Designing a nanobody against a GIY-YIG domain protein

The target, a GIY-YIG domain-containing protein from the PVC group of bacteria: MYFVYILYCPETGLSYVGHTSHLILRYYEHRDGMSRWTRRMRSPFLVYWEHFESRSEAMRREKYFKHGCGFRVRGEIIQRFTVEWM

The starting nanobody: QVQLQESGGGLVQAGESLRLSCAASGGPFIIGIMGWFRQAPGKEREFVASIDVETGSTYAMDFVKGRFTISRDNSKNTLYLQMNSLKPEDTAVYYCAALARPRGSSVRVAYLYWGQGTQVTVSS

Predicted complex (target, then binder):
């Protein structure tokens, strides 16, 4: 079982997309500041996650969110969180 | 809010077993993943094992493989950690954790909730 996830920090406007086989551990690591790229995200929220049976499917979905149409979908997810978080 | 209450900790001798429980309750939340972490004195909190609530898929760290088993009640209210062949280095406060999202929210935001912890002490 694999996951694709999106983190967002409203305070900094930064977001992050990743994949993992152990979502709760990975999110804990991001919040603890162990991840180099998310250390700048002082209070990241887990704003999206999705299951996959294989790692290759999760990697394809991660790439989707980083480019093109998927990047716009990522922006929409973040926008909806921001409206509801306020 | 999700409320997590651990139980089953205590003092045991090396080689013995314990079973930890974590009861989940609270308002209208959908729990996606539950897990166990532990923290020994003077050390950082470390991940032990997790279970995906929807699929039943589990993951555990190598240092507990073959000794600890994570499971969940079919009623979906209680998480377990069966700890066998306990060693003094397993001495720690064990925390239940949950990734959960509010039911009915239009976003898929998830929050990480913690229990208060239960002490496990393994004497040699």
């Amino acid at each position: 079982m694999y996951f694709v996830y999106i983190l967002y920090c409203p305070e900094t406007g930064l977001s992050y997309v990743g994949h993992t086989s152990h979502l709760i551990l990975r999110y804990y690591e991001h919040r603890d500041g162990m991840s180099r790229w998310t250390r700048r995200m002082r209070s990241p929220f887990l704003v999206y996650w999705e299951h996959f049976e294989s790692r290759s499917e999760a990697m394809r979905r991660e790439k989707y969110f980083k480019h093109g149409c998927g990047f716009r979908v990522r922006g929409e997810i973040i926008q909806r969180f921001t409206v509801e978080w306020m | 809010q999700v409320q997590l209450q651990e139980s089953g900790g205590g003092l045991v001798q090396a080689g013995e077993s314990l079973r930890l429980s974590c009861a989940a309750s609270g308002g209208p939340f959908i729990i996606g993943i539950m897990g166990w972490f532990r923290q020994a004195p003077g050390k950082e909190r470390e991940f032990v094992a997790s279970i995906d609530v929807e699929t039943g898929s589990t993951y555990a760290m190598d240092f507990v493989k073959g000794r600890f088993t994570i499971s969940r009640d079919n009623s979906k209210n209680t998480l377990y950690l069966q700890m066998n062949s306990l060693k003094p280095e397993d001495t720690a406060v064990y925390y239940c954790a949950a990734l959960a999202r509010p039911r009915g929210s239009s976003v898929r935001v998830a929050y990480l909730y913690w229990g208060q912890g239960t002490q496990v002490t393994v004497s040699s």

The site combines target helices, which carry L23 to Y28 and R80 to W85, with strands that carry F3 and F45 to H51. The nanobody meets it with its three CDR loops and part of its framework. Residues are numbered sequentially along each chain, not by an antibody scheme. All structures and binding effects here are computed, not measured. Every replacement is in the binder, and each variant is compared with the working design, the best so far.

1. S57->G and Y59->G in CDR2 accompany S106->N in CDR3. S57 grazes target M1, Y59 packs on target H22, and S106 makes backbone and side-chain hydrogen bonds to target E84. Predicted binding is about unchanged, and the starting sequence stays. The glycines make little or no contact, and N106 keeps only the backbone bond, so the lost contacts appear dispensable here.

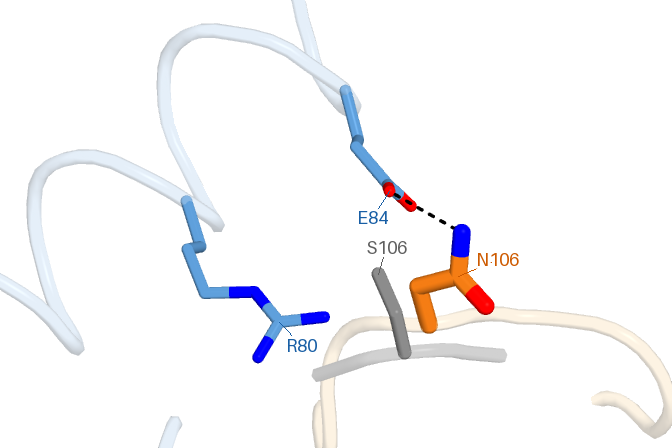
S106->N beside target R80 and E84, with the old side chain gray, the new one orange and target residues blue. In every panel, a dashed line is a polar contact in that particular model; a bond that most other predictions lack is treated as absent in the text.

2. A97->M, V109->Y and A110->I all fall in CDR3. A97 brushes target I24, V109 packs on target V47 and F81, and A110 lies against target L46, sharing a backbone hydrogen bond with it. The set is predicted to weaken binding greatly and is dropped. No reliable pose emerges. All three side chains grow, so crowding is plausible.

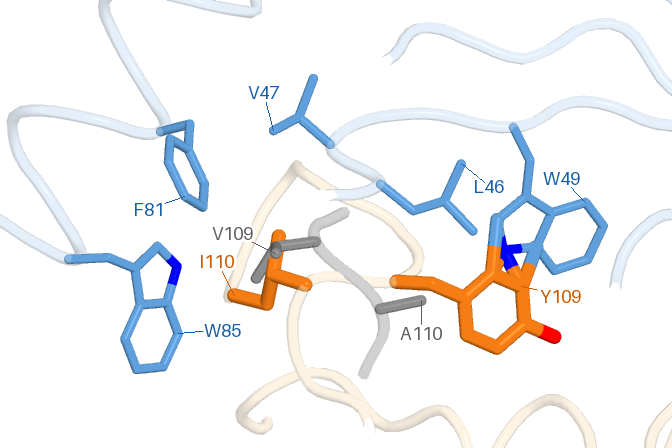
V109->Y and A110->I with target L46, V47, W49, F81 and W85.

3. S50->L and Y59->S in CDR2 join R108->G in CDR3. S50 just reaches target I24, while Y59 and R108 rest on target H22 and Y48, respectively. A large predicted weakening of binding rules the variant out. L50 packs on target H22 and S59 hydrogen-bonds to it, but G108 only skims the target, and binder S106 loses a bond to target E84. Glycine may cost both packing and loop rigidity, though it is not tested alone.

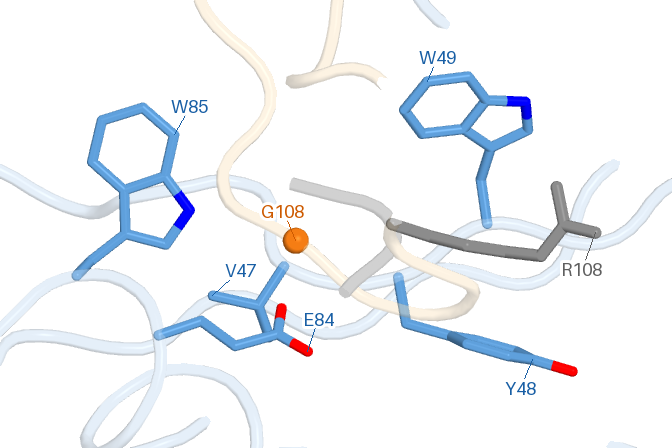
R108->G with target V47, Y48, W49, E84 and W85.

4. L99->Y and A110->Q alter two CDR3 residues. L99 nestles among target L23, I24, Y27 and L46, and A110 pairs with the backbone of target L46. This is predicted to weaken binding sharply, so neither is kept. The model finds no dependable arrangement, perhaps because larger, more polar side chains fit this hydrophobic patch poorly.

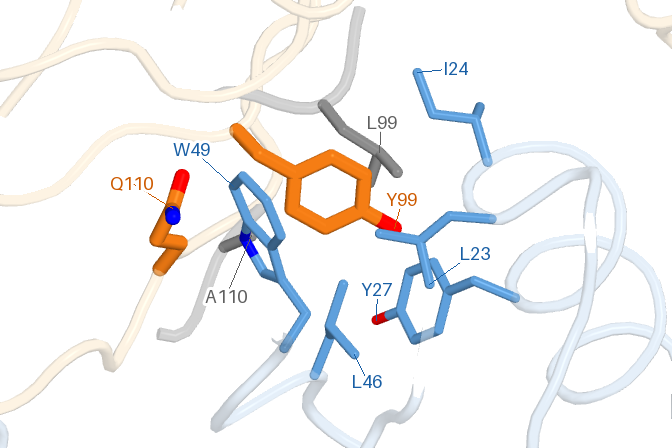
L99->Y and A110->Q with target L23, I24, Y27, L46 and W49.

5. M34->I in CDR1 comes with D52->R in CDR2. M34 grazes target I24, and D52 hydrogen-bonds to target H51. The pair is predicted to strengthen binding, and both enter the working design. I34 has no steady contact, while R52 lays its long side chain on target M1 and F3. In CDR3, R101 now packs on target W49 and R108 hydrogen-bonds to it through the backbone, although binder I33 and T55 lose some packing. The interface seems to settle into closer pairing with the target strand.

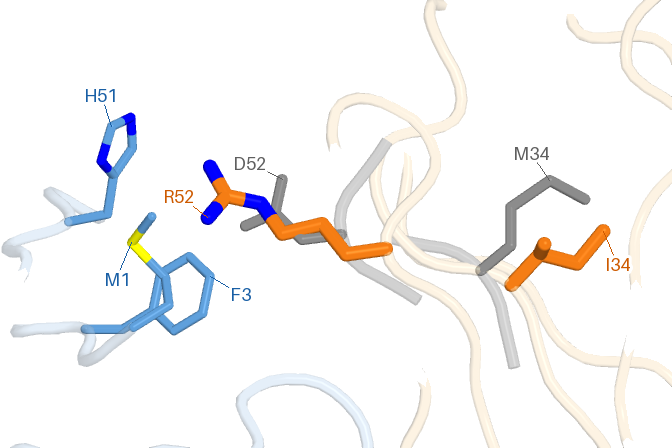
D52->R and M34->I with target M1, F3 and H51.

6. R101->V replaces the CDR3 arginine that lies on target W49. On its own, it is predicted to weaken binding greatly, and R101 stays. No trustworthy pose remains. Arginine can spread its long chain and flat, charged tip over an indole ring, and valine is probably too short to substitute, though it could also disturb the loop's shape.

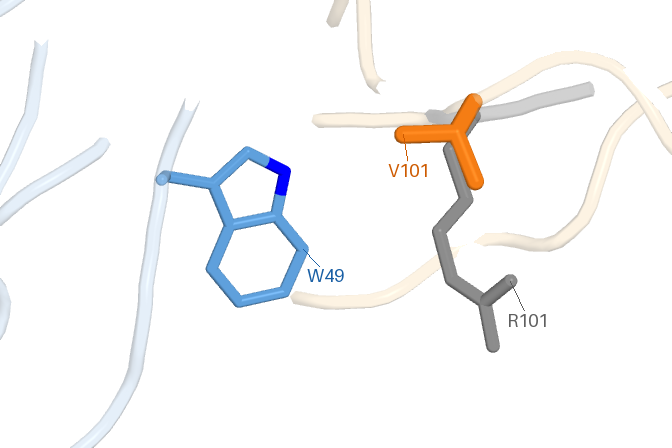
R101->V beside target W49.

7. Y111->F removes a hydroxyl from a CDR3 residue now in only light contact with target F45, F81 and W85. The change is predicted to strengthen binding and is carried forward. F111 packs on target F45 and W85. Binder S105 and S106 also regain hydrogen bonds to target E84, and V107 its packing on target R80. Without a polar group to accommodate, the ring probably sits more easily among the target's aromatics.

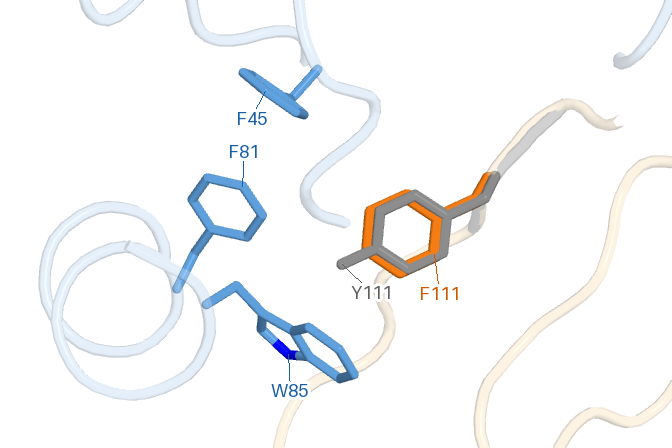
Y111->F with target F45, F81 and W85.

8. L99->K, S106->R and F111->L come next, all in CDR3. L99 occupies the hydrophobic patch around target I24, S106 bonds to target E84, and F111 contacts target F45 and W85. Predicted binding weakens steeply, and the variant is discarded. It has no reliable pose. Burying lysine's charge is a likely cost, but the other replacements may contribute.

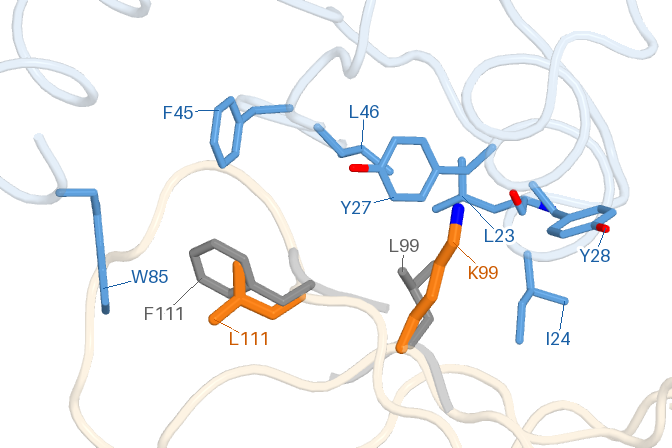
L99->K and F111->L with target L23, I24, Y27, F45, L46 and W85.

9. I33->F and I34->M are neighbors in CDR1. I33 packs on target I24, and I34 makes no lasting contact. Binding is predicted to stay much the same, so the working design stands. F33 extends to target F3 and L23 as well, and M34 brushes target I24. Binder F37 loses contact with target I24 and R52 with target M1, which may offset the added packing.

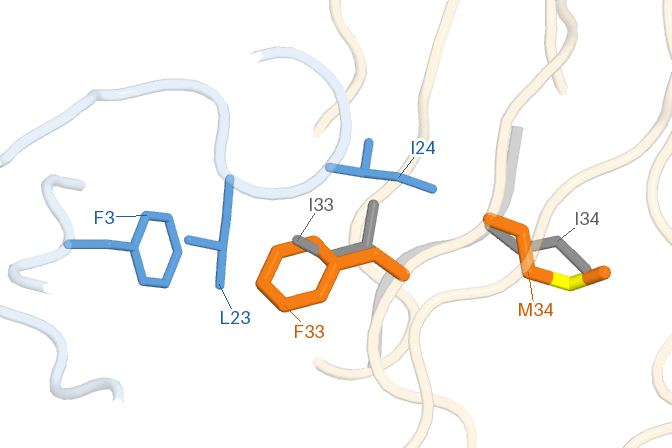
I33->F and I34->M with target F3, L23 and I24.

10. V107->F, R108->F and V109->Y put consecutive aromatics into CDR3. V107 touches target R80, R108 packs on target Y48 and W49 while hydrogen-bonding to the latter, and V109 sits among target V47, F81 and W85. The trio is predicted to weaken binding severely and is set aside. No convincing complex forms in the model, possibly because this closely fitted stretch lacks room for the rings.

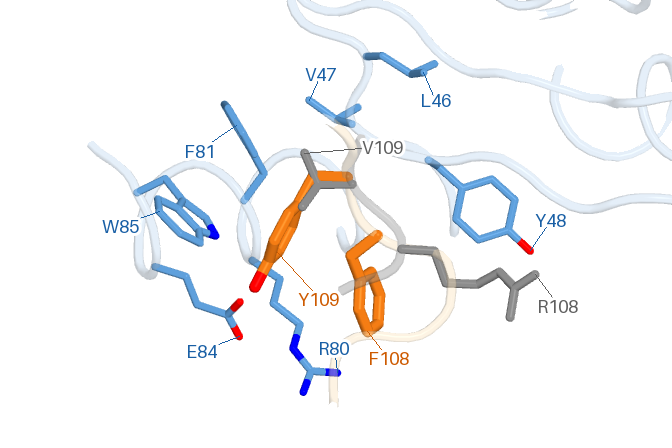
V109->Y and R108->F with target V47, Y48, R80, F81 and W85.

11. I33->F in CDR1 is combined with G104->R and S106->T in CDR3. I33 rests on target I24, G104 has no steady partner, and S106 bonds to target E84. Together they are predicted to strengthen binding, and all three join the working design. F33 covers target F3, L23 and I24, and R104 grazes target E84 and W85. T106 both hydrogen-bonds to and packs on target E84. Binder S105 gains a bond to target W85 and V107 packs on target F81, while L112 leaves target Y28. Since F33 brings no clear gain in variant 9, the CDR3 replacements may matter, but none is isolated.

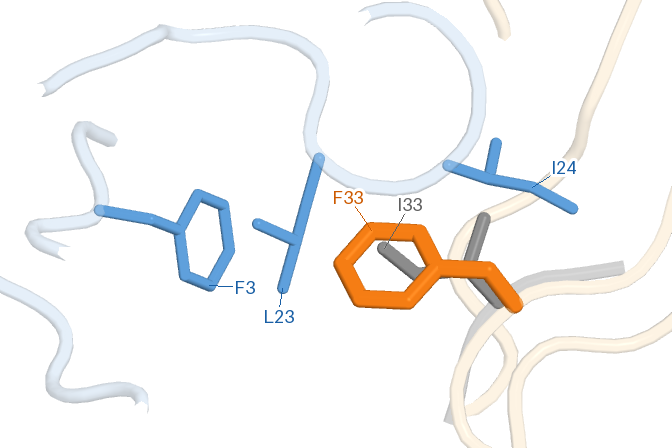
I33->F with target F3, L23 and I24.

12. L99->D, S105->T and F111->H make CDR3 more polar overall. L99 fills the patch around target I24, S105 bonds to target E84 and W85, and F111 packs on target F45 and W85. The variant is predicted to weaken binding greatly and is not retained. Its pose is uncertain. Aspartate and histidine would plausibly be costly to strip of water against these nonpolar surfaces.

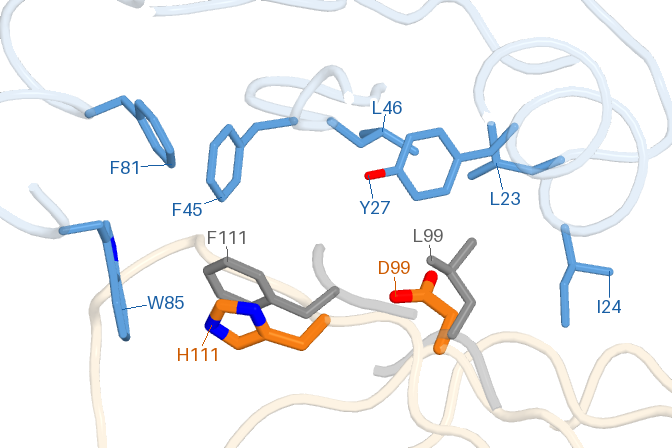
L99->D and F111->H with target L23, I24, Y27, F45, L46 and W85.

13. L99->Y, A110->S and F111->P change the CDR3 residues contacting the target I24 patch, the target L46 backbone and target F45 and W85, respectively. A large loss of binding is predicted, leaving the working design as it is. No pose is dependable. Tyrosine may crowd the patch, and proline removes an aromatic ring while constraining the backbone next to the paired strand.

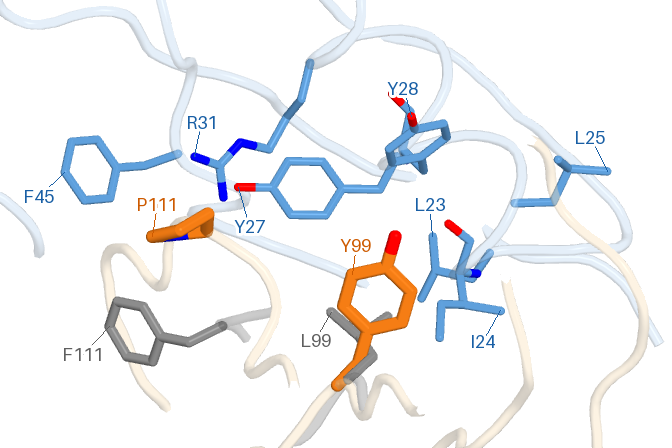
L99->Y and F111->P with target L23, I24, Y27, Y28 and F45.

14. S50->R in CDR2 goes with A97->F and L99->M in CDR3. S50 and A97 lightly touch target I24, and L99 packs on it and its neighbors. These are predicted to weaken binding heavily, and none is kept. The model cannot place the binder reliably. Methionine is a mild substitute for leucine, so bulk at 50 and 97 may be the greater problem.

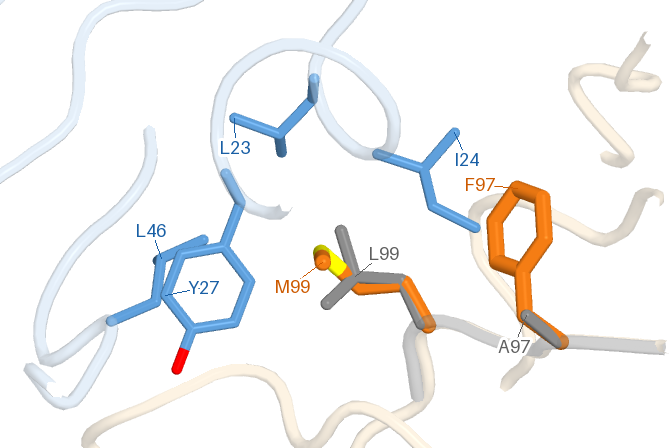
L99->M and A97->F with target L23, I24, Y27 and L46.

15. S50->K in CDR2 accompanies P102->G and R108->P in CDR3. S50 brushes target I24, P102 lies on target W85, and R108 packs on target Y48 and pairs with the backbone of target W49. Predicted binding becomes far weaker, so the set is rejected. There is no credible pose. Proline lacks the backbone NH used in strand pairing, and glycine may loosen the loop.

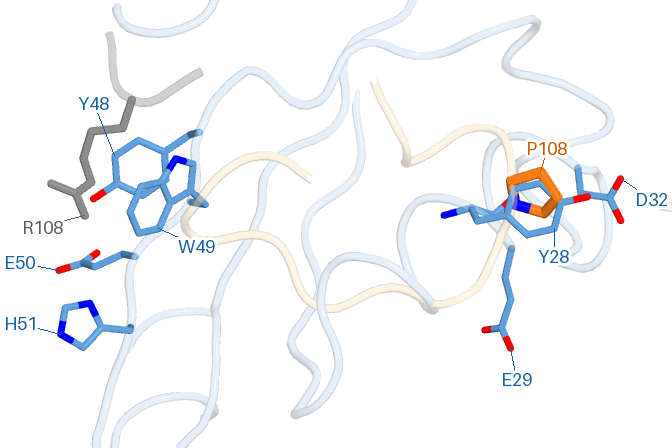
R108->P with target Y48, W49, E50 and H51 among the surrounding residues.

16. P28->T and I34->M replace CDR1 residues that make no steady target contact. Little change in binding is predicted, and neither is adopted. T28 also stays clear of the target, M34 grazes target I24, and binder F29 picks up packing on target W85, with no evident benefit.

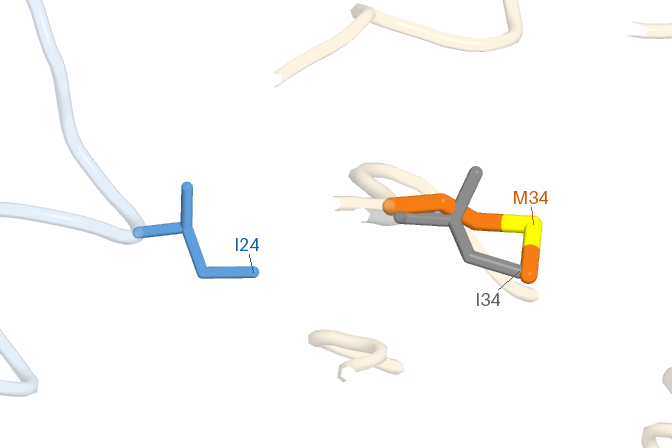
I34->M beside target I24.

17. L99->V and V109->F shrink one CDR3 side chain and enlarge another. L99 packs in the target I24 patch, and V109 against target V47, F81 and W85. The pair is predicted to weaken binding greatly and is dropped. No reliable pose is found. Both remain hydrophobic, which suggests that shape matters at one or both positions.

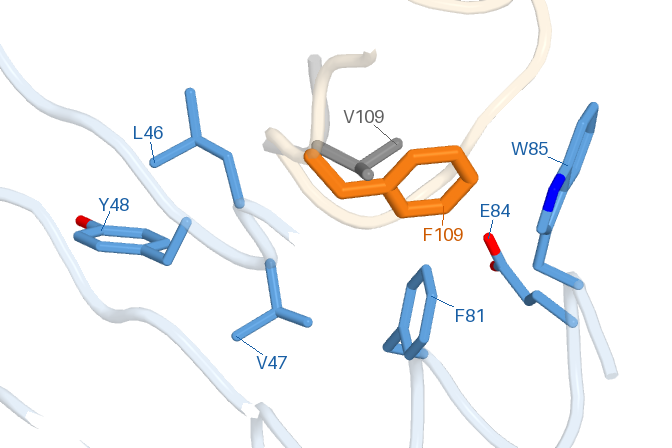
V109->F with target L46, V47, Y48, F81 and W85.

18. R52->K in CDR2 is combined with V109->T and F111->L in CDR3. R52 packs on target F3, V109 on target V47, F81 and W85, and F111 on target F45 and W85. Binding is predicted to weaken greatly, and the working design stands. K52 reaches target M1 and F3, but T109 loses target V47 and L111 loses target W85. Neighboring CDR3 contacts also shift. A hydroxyl at 109 and a missing ring at 111 probably suit the hydrophobic cluster less well.

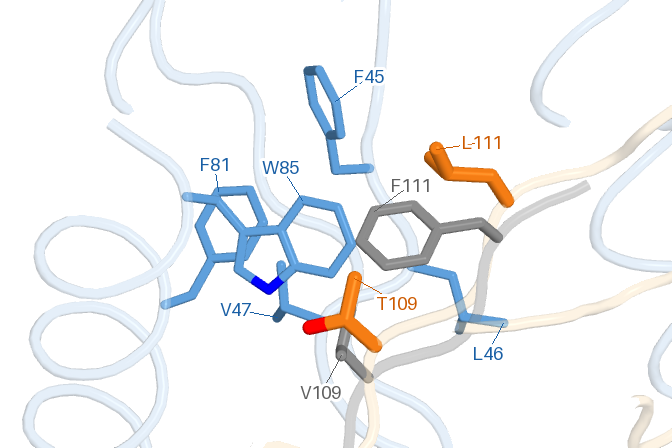
V109->T and F111->L with target F45, L46, V47, F81 and W85.

19. I34->M alone restores the original CDR1 residue where isoleucine has no steady contact. Predicted binding is essentially level, and I34 stays. M34 skims target I24, and binder R108 loses one hydrogen bond to target W49. This indifference suggests that D52->R drives the gain in variant 5.

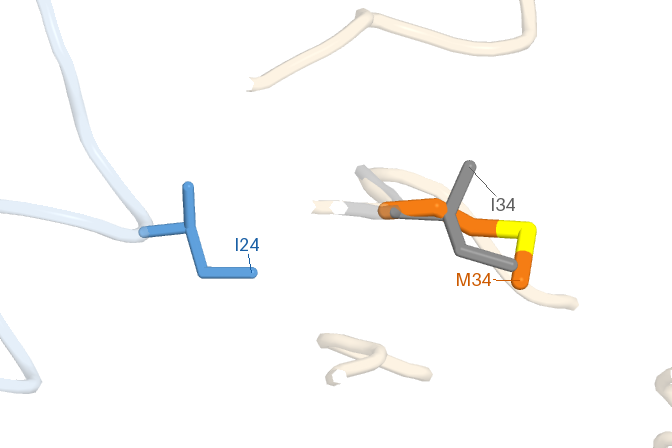
I34->M next to target I24.

The best design overall is variant 11, carrying I33->F, M34->I, D52->R, G104->R, S106->T and Y111->F. It is predicted to bind much more strongly than the start, with a confidently modelled interface.

Its sequence: QVQLQESGGGLVQAGESLRLSCAASGGPFIIGFIGWFRQAPGKEREFVASIRVETGSTYAMDFVKGRFTISRDNSKNTLYLQMNSLKPEDTAVYYCAALARPRRSTVRVAFLYWGQGTQVTVSS

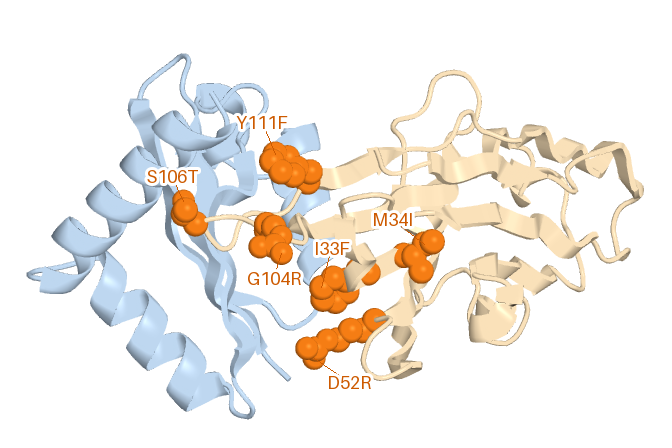
The final complex, with the target pale blue, the binder pale orange and side chains that differ from the start as orange spheres.

The predictions favor a CDR3 that follows the target strand, with binder R108 and A110 pairing with the backbones of target W49 and L46. The clearest side-chain preferences, each tested alone, are arginine over valine at 101, against target W49, and phenylalanine over tyrosine at 111, against target F45 and W85. Leucine at 99 and valine at 109 appear to fit their hydrophobic patches closely, although their replacements always come with other changes. Small hydroxyl side chains at 105 and 106 suit target E84. Binder F33 and R52 cover target F3, framework residues contact target L25 and Y28, and position 34 accepts isoleucine or methionine.

The predictions disfavor combinations that put bulk at 50, 97, 109 or 110, charge or a different shape at 99, polarity at 109 or 111, or glycine or proline at 108.